Minibinder variants against a Lactobacillales DNA alkylation repair enzyme

The target is a DNA alkylation repair enzyme from Lactobacillales, or possibly one domain of it.

Target sequence: MDQLFATLSDFYQRPEREYQYAAIDLAVRNVRRFEFTDLQRTRPYLGVKQWWDSIDAWAKLYREYLKRHPDDFDRVAALFAGNDDFWLRRISLTLQLGFKERTKTDFLTHVIETDLQTDEFFIQKAIGWALRDYSKTNPQWVAAFIATHSLSKLAVREGSKYL

Starting binder sequence: NNIDDDEERKMLEKILEELFKEFKELRKIMRKYIFDEDPDDIYKVHKIFRKAFALLVLVLFFGDEGALKELLEAYEEFLKAFKKLKKKYEKN

The two are predicted to dock like this:
């Protein structure tokens, strides 16, 4: 683990974004060795050199951890909660991709309602992505959610693709 | 750690240079078309790129010779996928 975090530190100082992707992808490759304290050590990197490609790569680390440690959901979600940084809110929005019937719909509702009309493309796209993904499991819930919320046009378009 | 075979190291450094070059082109496509209605093929090629680059890091920076075959396969997969993506957005 210490070698992994040394690599993260080194690669995040490099100007080429490829190194940041590589460091994150190496962390994901080693997620089976992670404990919650290791996730806490990754948190400072989420505020640095942000773009959709690295943020989504980080989100995958937390999703893969939660698939192996489902009882840690609240602790992990708390890492991103109540944040002014919309990139961290994008992690919250995409945290449950692929969770299917394990999806905590009360949490999904909360994070979408927080950003319902936020004027940020990457947030509205993430809302749509989360709804589209969950619609593969529970299309009735997603249809009802869209019908009862004033979602952006982008979020509706993306979220209803499989309805 | 370091690769002992000079020819292998030179090949890997050349792959590194090509991946930097190809990624610059991929970023131009991503910047122009990522806001389109259906950029899924862009996301797919980006993911294949990241796999190839991470494997290169394992072999070149960490001496993981066991990853060499997977690296070469991922690199070829990226080149094929990116060639198709470039044709789609060239329109020629």
């Amino acid at each position: 683990m210490d070698q992994l975090f040394a690599t993260l530190s080194d690669f995040y100082q490099r100007p080429e974004r490829e190194y940041q992707y590589a460091a994150i992808d190496l962390a994901v490759r080693n997620v089976r060795r992670f404990e919650f304290t290791d996730l806490q050590r990754t948190r400072p990197y989420l505020g640095v050199k942000q773009w959709w490609d690295s943020i989504d790569a980080w989100a995958k680390l937390y999703r893969e951890y939660l698939k192996r440690h489902p009882d840690d959901f609240d602790r992990v979600a708390a890492l991103f909660a109540g944040n002014d940084d919309f990139w961290l809110r994008r992690i919250s929005l995409t945290l449950q991709l692929g969770f299917k019937e394990r999806t905590k719909t009360d949490f999904l509702t909360h994070v979408i309602e927080t950003d319902l009309q936020t004027d940020e493309f990457f947030i509205q796209k993430a809302i749509g992505w989360a709804l589209r993904d969950y619609s593969k499991t529970n299309p009735q819930w997603v249809a009802a959610f869209i019908a009862t919320h004033s979602l952006s046009k982008l979020a509706v378009r993306e979220g209803s693709k499989y309805l | 750690n370091n690769i002992d075979d000079d020819e292998e190291r030179k090949m890997l450094e050349k792959i590194l240079e090509e991946l930097f070059k190809e990624f610059k082109e991929l970023r131009k496509i991503m910047r122009k078309y990522i806001f389109d209605e259906d950029p899924d093929d862009i996301y797919k090629v980006h993911k294949i790129f990241r796999k190839a680059f991470a494997l290169l890091v394992l072999v070149l920076f960490f001496g993981d010779e066991g990853a060499l075959k997977e690296l070469l396969e991922a690199y070829e997969e990226f080149l094929k996928a990116f060639k198709k993506l470039k044709k789609k957005y060239e329109k020629n």

However plausible they look, the structures and binding effects described here are all computed predictions, not measurements.

The replacement D36->E leaves predicted affinity about level with the starting binder, which serves as the reference. In a binder loop, D36 has no steady partner, and the longer glutamate only grazes target K125. Keeping the charge at such a peripheral position probably changes little, and the replacement is not retained.

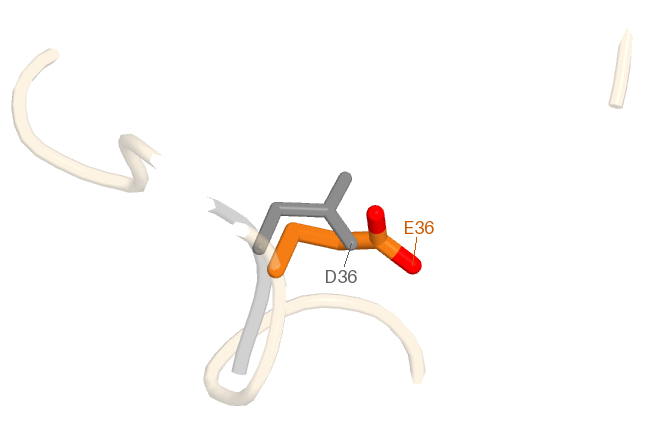
Binder D36->E, with the old side chain gray and the new one orange; target residues, blue in close-ups, are too distant to be drawn here. These views use one predicted model apiece and draw its polar contacts as dashes; a bond that most other predictions lack is treated as absent in the text.

E37->M gives a large predicted loss. Binder loop residue E37 lightly touches target R157 and E158, whereas methionine finds no lasting contact. Elsewhere, binder F35 leaves target F122 and binder L58 leaves target R29, while binder I42 and F61 pick up target W52 and R14, respectively. A negative charge near R157 may matter more than its light contact suggests. The reference keeps E37.

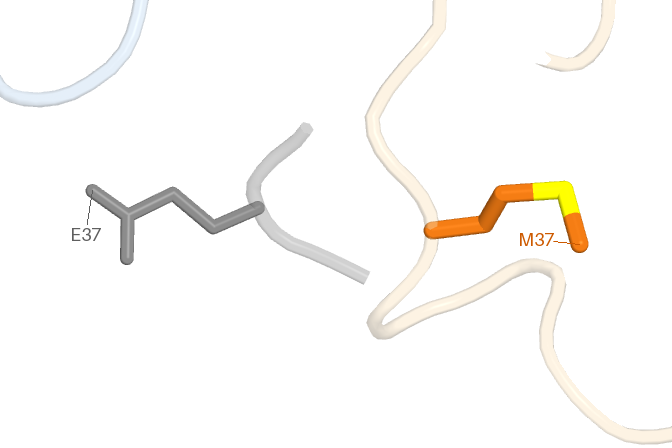
Binder E37->M, with the old binder laid onto the new pose and no target residue near enough to draw.

For F53->W/V57->S, the predicted effect is strongly negative. Both positions lie in binder helix 2, where F53 rests against target E18, Y19 and A22, and V57 against target F11. The variant cannot be placed on the target with confidence, so its contacts are unknown. A larger ring could crowd the first site and a polar serine could weaken the second, but their effects cannot be separated. Neither is kept.

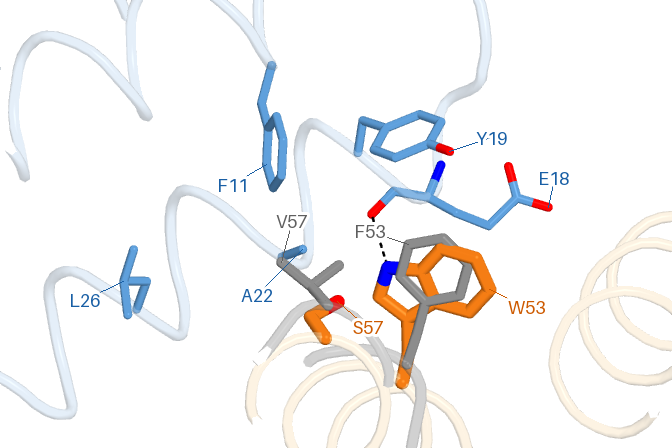
Binder F53->W/V57->S with target F11, E18, Y19, A22 and L26.

F49->H brings a predicted gain. This helix 2 position lies against target E18 both before and after, and a polar histidine ring plausibly suits an acidic neighbour better than phenylalanine does. A salt bridge also appears between binder E37 and target R157, so the benefit need not be entirely local. This variant becomes the reference.

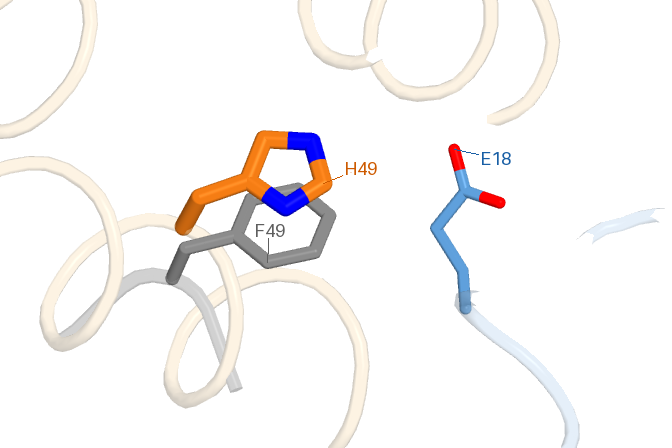
Binder F49->H beside target E18.

With Y43->Q/H46->Q, predicted affinity is much lower. In helix 2 of the reference, Y43 meets target W52, and H46 meets target Y21 and D53. Q43 holds no steady contact, and Q46 only brushes W52 and D53. Binder E37 also loses its salt bridge to target R157, although binder F23 gains target R17. Rings seem to fit this aromatic patch better than flexible amides, though neither replacement can be blamed alone. Both are dropped.

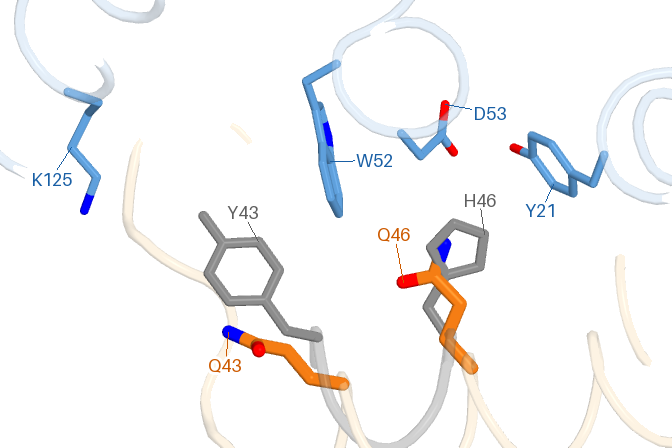
Binder Y43->Q/H46->Q with target Y21, W52, D53 and K125.

L19->R produces a large predicted loss. L19, in binder helix 1, is only just in touch with target E18. Arginine might be expected to pair with that glutamate, but it makes no stable target contact, and binder R27 forms a salt bridge to E18 instead. These contacts do not explain the loss. L19 stays.

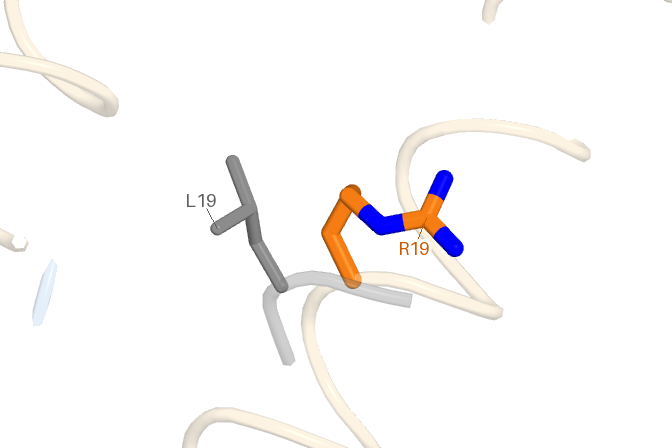
Binder L19->R, with no target residue close enough to show.

The predicted effect of I34->Y/F53->N is strongly negative. Binder loop residue I34 sits against target W52 in the reference, while F53 covers target E18, Y19 and A22. No reliable bound arrangement emerges for the variant. Asparagine removes a broad nonpolar face from helix 2 and tyrosine adds bulk to the loop, so either or both could be responsible. The reference is unchanged.

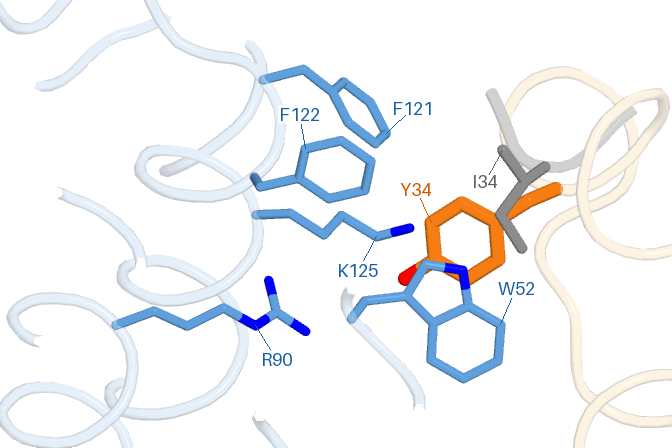
Binder I34->Y with target W52, R90, F121, F122 and K125.

Predicted affinity falls sharply with F23->L. From binder helix 1, F23 contacts target E18 and Y21, and leucine keeps both while adding R17. Binder R27 gains a hydrogen bond to target Y21 and a salt bridge to target D53, but binder E37 separates from target R157. That lost pairing may contribute, although the contacts at position 23 offer no clear explanation. Added contacts need not mean a better design, and this variant is set aside.

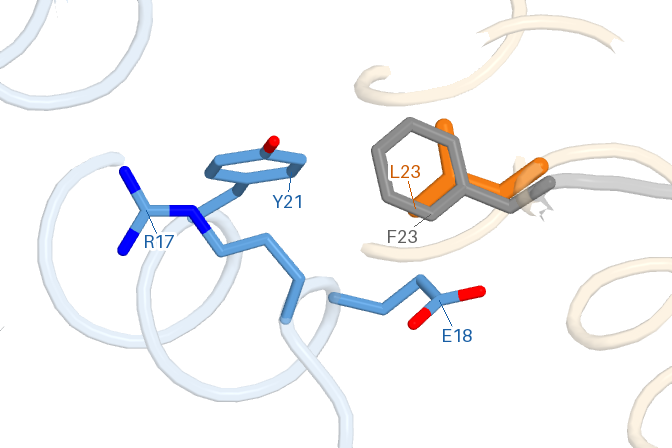
Binder F23->L with target R17, E18 and Y21.

F53->Y, on its own, causes a large predicted loss. Phenylalanine fits against target E18, Y19 and A22, whereas the tyrosine variant has no dependable placement. The only chemical difference is a hydroxyl, which suggests a snug site with little room for extra bulk or a buried polar group. The binder keeps F53.

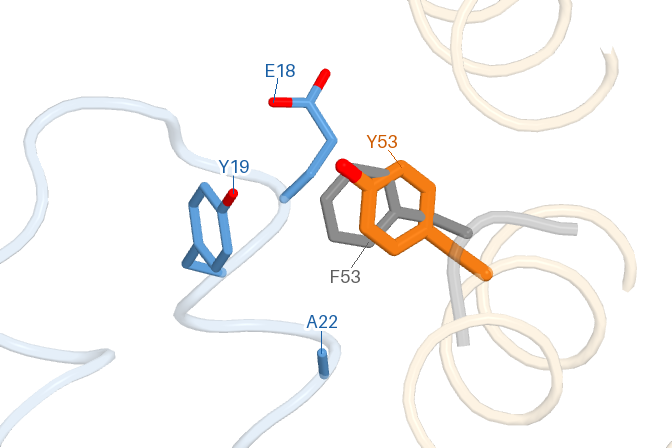
Binder F53->Y with target E18, Y19 and A22.

For V57->W, predicted affinity is far lower. The compact valine in binder helix 2 touches target F11, and with tryptophan there the complex is too uncertain for contacts to be read. The much larger indole is probably harder to accommodate at this part of the interface. V57 remains in the reference.

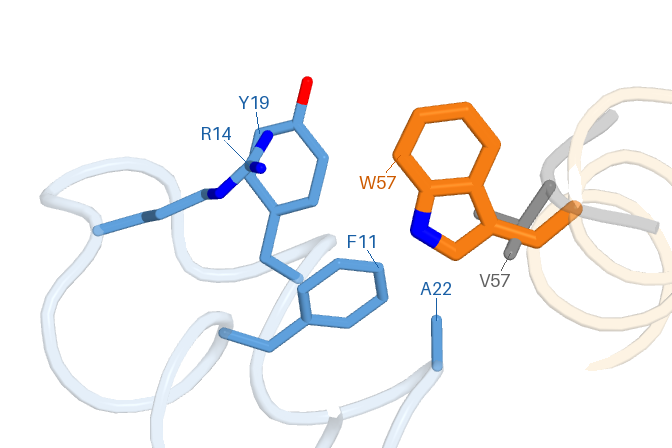
Binder V57->W with target F11, R14, Y19 and A22.

F23->Y has a negative predicted effect. Tyrosine preserves the contacts with target E18 and Y21, reaches R17 and forms a hydrogen bond to D53, while binder H46 gains target W52. The loss is not evident from these contacts. One possibility is that the new hydrogen bond does not repay the cost of stripping water from its polar partners. The replacement is not carried forward.

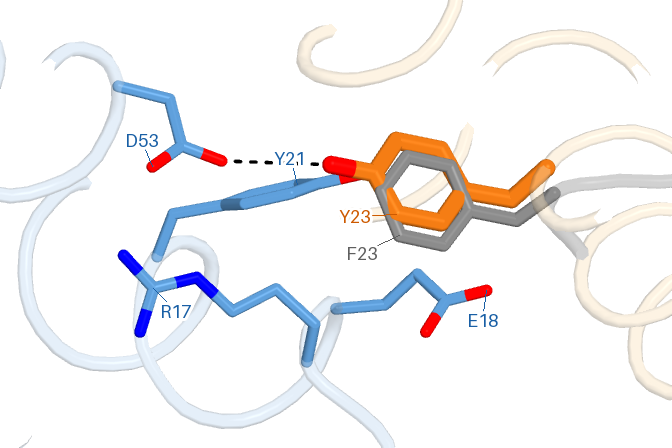
Binder F23->Y with target R17, E18, Y21 and D53.

F35->L/F53->Y results in a large predicted loss. In the reference, loop residue F35 lies against target F121 and F122, and F53 against target E18, Y19 and A22. The variant's position on the target is unresolved. Since F53->Y alone does much the same, this pair says little about whether leucine is tolerated at position 35. Neither replacement is adopted.

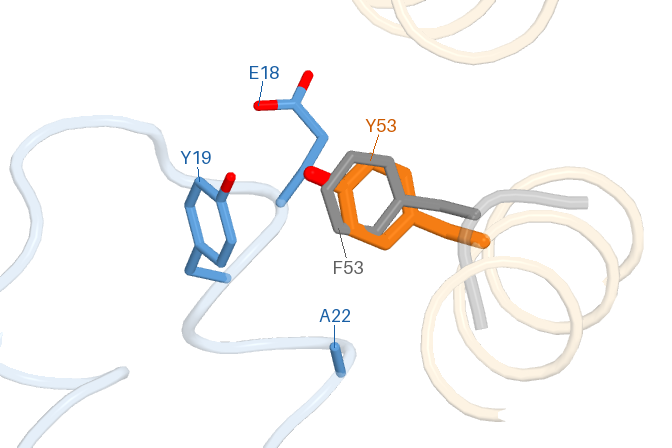
Binder F53->Y in the paired variant, with target E18, Y19 and A22.

With F20->I/A67->F, predicted affinity is higher. In binder helix 1, F20 spans target E16, Y19 and E18, and the smaller isoleucine retains only E16. In helix 3, A67 has no steady contact, but phenylalanine reaches target R29, whose long, positively charged side chain can pair well with an aromatic ring. Binder H46 also gains target W52. Neither replacement is tested alone, so the credit cannot be divided. Both join H49 in the new reference.

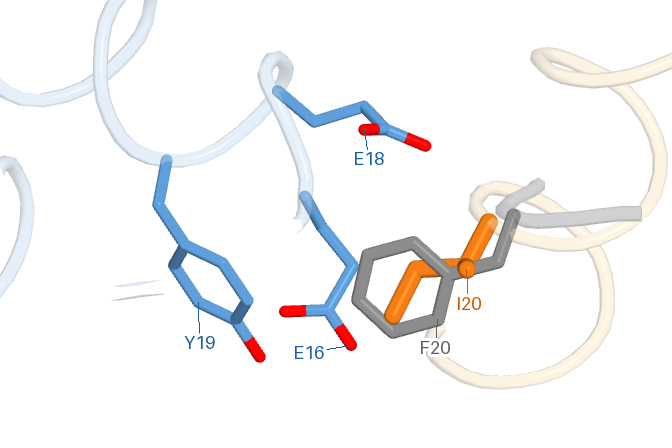
Binder F20->I with target E16, E18 and Y19.

Y43->R/H49->N leads to a predicted loss. Binder Y43 sits firmly against target W52, which arginine only skims. At position 49, histidine in this reference and asparagine in the variant both make marginal contact with target E18. Binder M30 gains contact with W52. Weaker aromatic packing at position 43 is a reasonable guess, consistent with the earlier glutamine pair, but neither variant isolates it. Y43 and H49 stay.

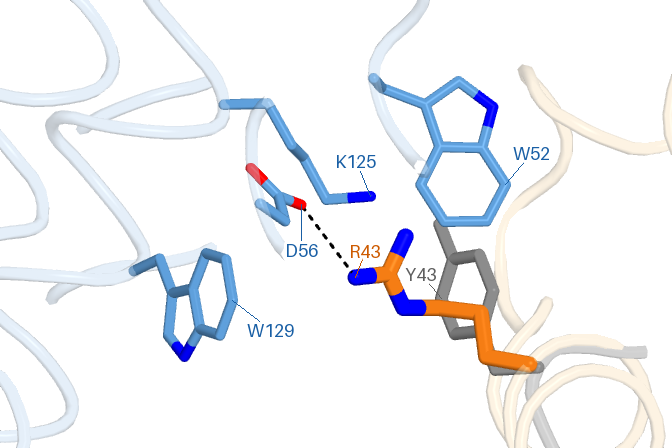
Binder Y43->R with target W52, D56, K125 and W129.

The predicted effect of F23->G is positive. The ring's packing against target E18 and Y21 disappears, leaving glycine in faint contact with E18. Binder I20 now rests on E18, binder R27 forms a salt bridge to it, and binder M30 meets target W52, while binder H46 gives up its hydrogen bond and packing with target D53. Removing the side chain may let neighbours settle in a way that leucine and tyrosine do not, although those replacements belong to an earlier reference. The salt bridge alone is a doubtful explanation, since it also appears with L19->R. This variant becomes the reference.

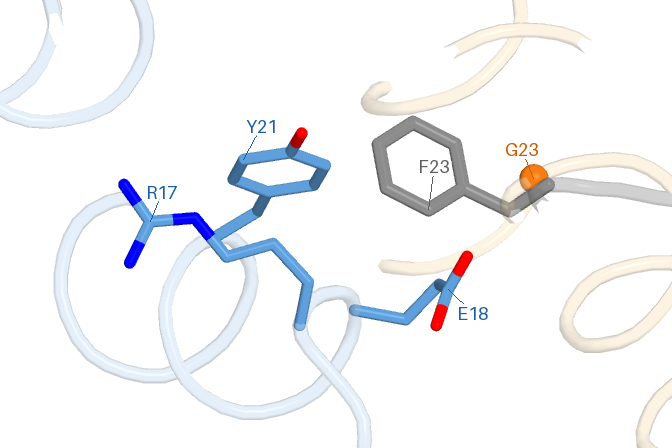
Binder F23->G with target R17, E18 and Y21.

V57->W, made on this updated reference, lowers predicted affinity. Here the tryptophan can be placed: it keeps valine's contact with target F11 and extends to target Y19, while binder F61 loses Y19. The indole appears to take over a neighbour's contact, which fits the idea that space is limited. The penalty is smaller than before, but valine is again retained.

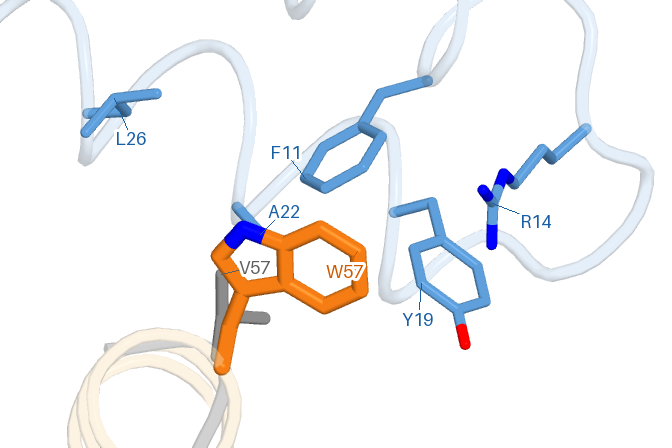
Binder V57->W with target F11, R14, Y19, A22 and L26.

The best design overall carries F20->I/F23->G/H49/A67->F, with H49 coming from F49->H. It shows a large predicted gain over the starting binder, and its interface is modelled with confidence.

Final binder sequence: NNIDDDEERKMLEKILEELIKEGKELRKIMRKYIFDEDPDDIYKVHKIHRKAFALLVLVLFFGDEGFLKELLEAYEEFLKAFKKLKKKYEKN

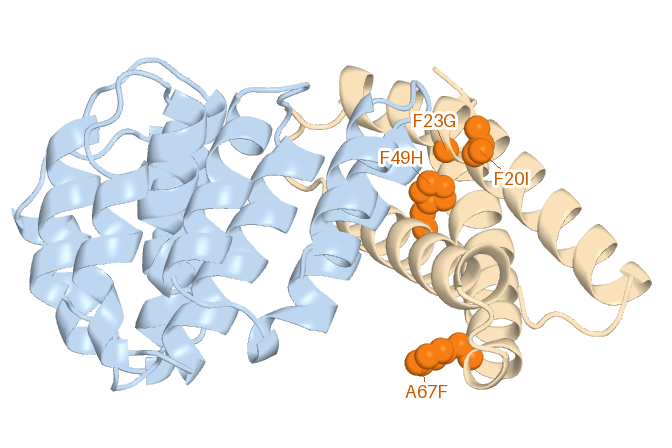
The whole final complex, with the target pale blue, the binder pale orange and the side chains that differ from the start as orange spheres.

The predictions favor a binder whose helix 2 presents a closely fitted nonpolar face: phenylalanine at 53 against target E18, Y19 and A22, compact valine at 57 against target F11, and F61 against target F11 and Y19. Binder L58 and F62 extend this face to target R29 and L26, respectively. On the same helix, polar H49 suits target E18, and positively charged R50 pairs with target D25. Binder M30, I34 and the rings of Y43 and H46 gather around target W52, while binder F35 covers target F121 and F122, and acidic E37 lies by target R157. Several of these positions are never varied alone, so their preferences rest mainly on modelled contacts.

In helix 1, the predictions favor less bulk, with isoleucine at 20, glycine at 23 and R27 bridging to target E18. I20 is supported only together with F67, whose contact with target R29 is not among the final design's main contacts. The predictions argue against tyrosine at 53, tryptophan at 57, methionine at 37, arginine at 19, and leucine or tyrosine at 23. Every variant that replaces binder F53 or Y43 shows a predicted loss, so both rings are best left in place.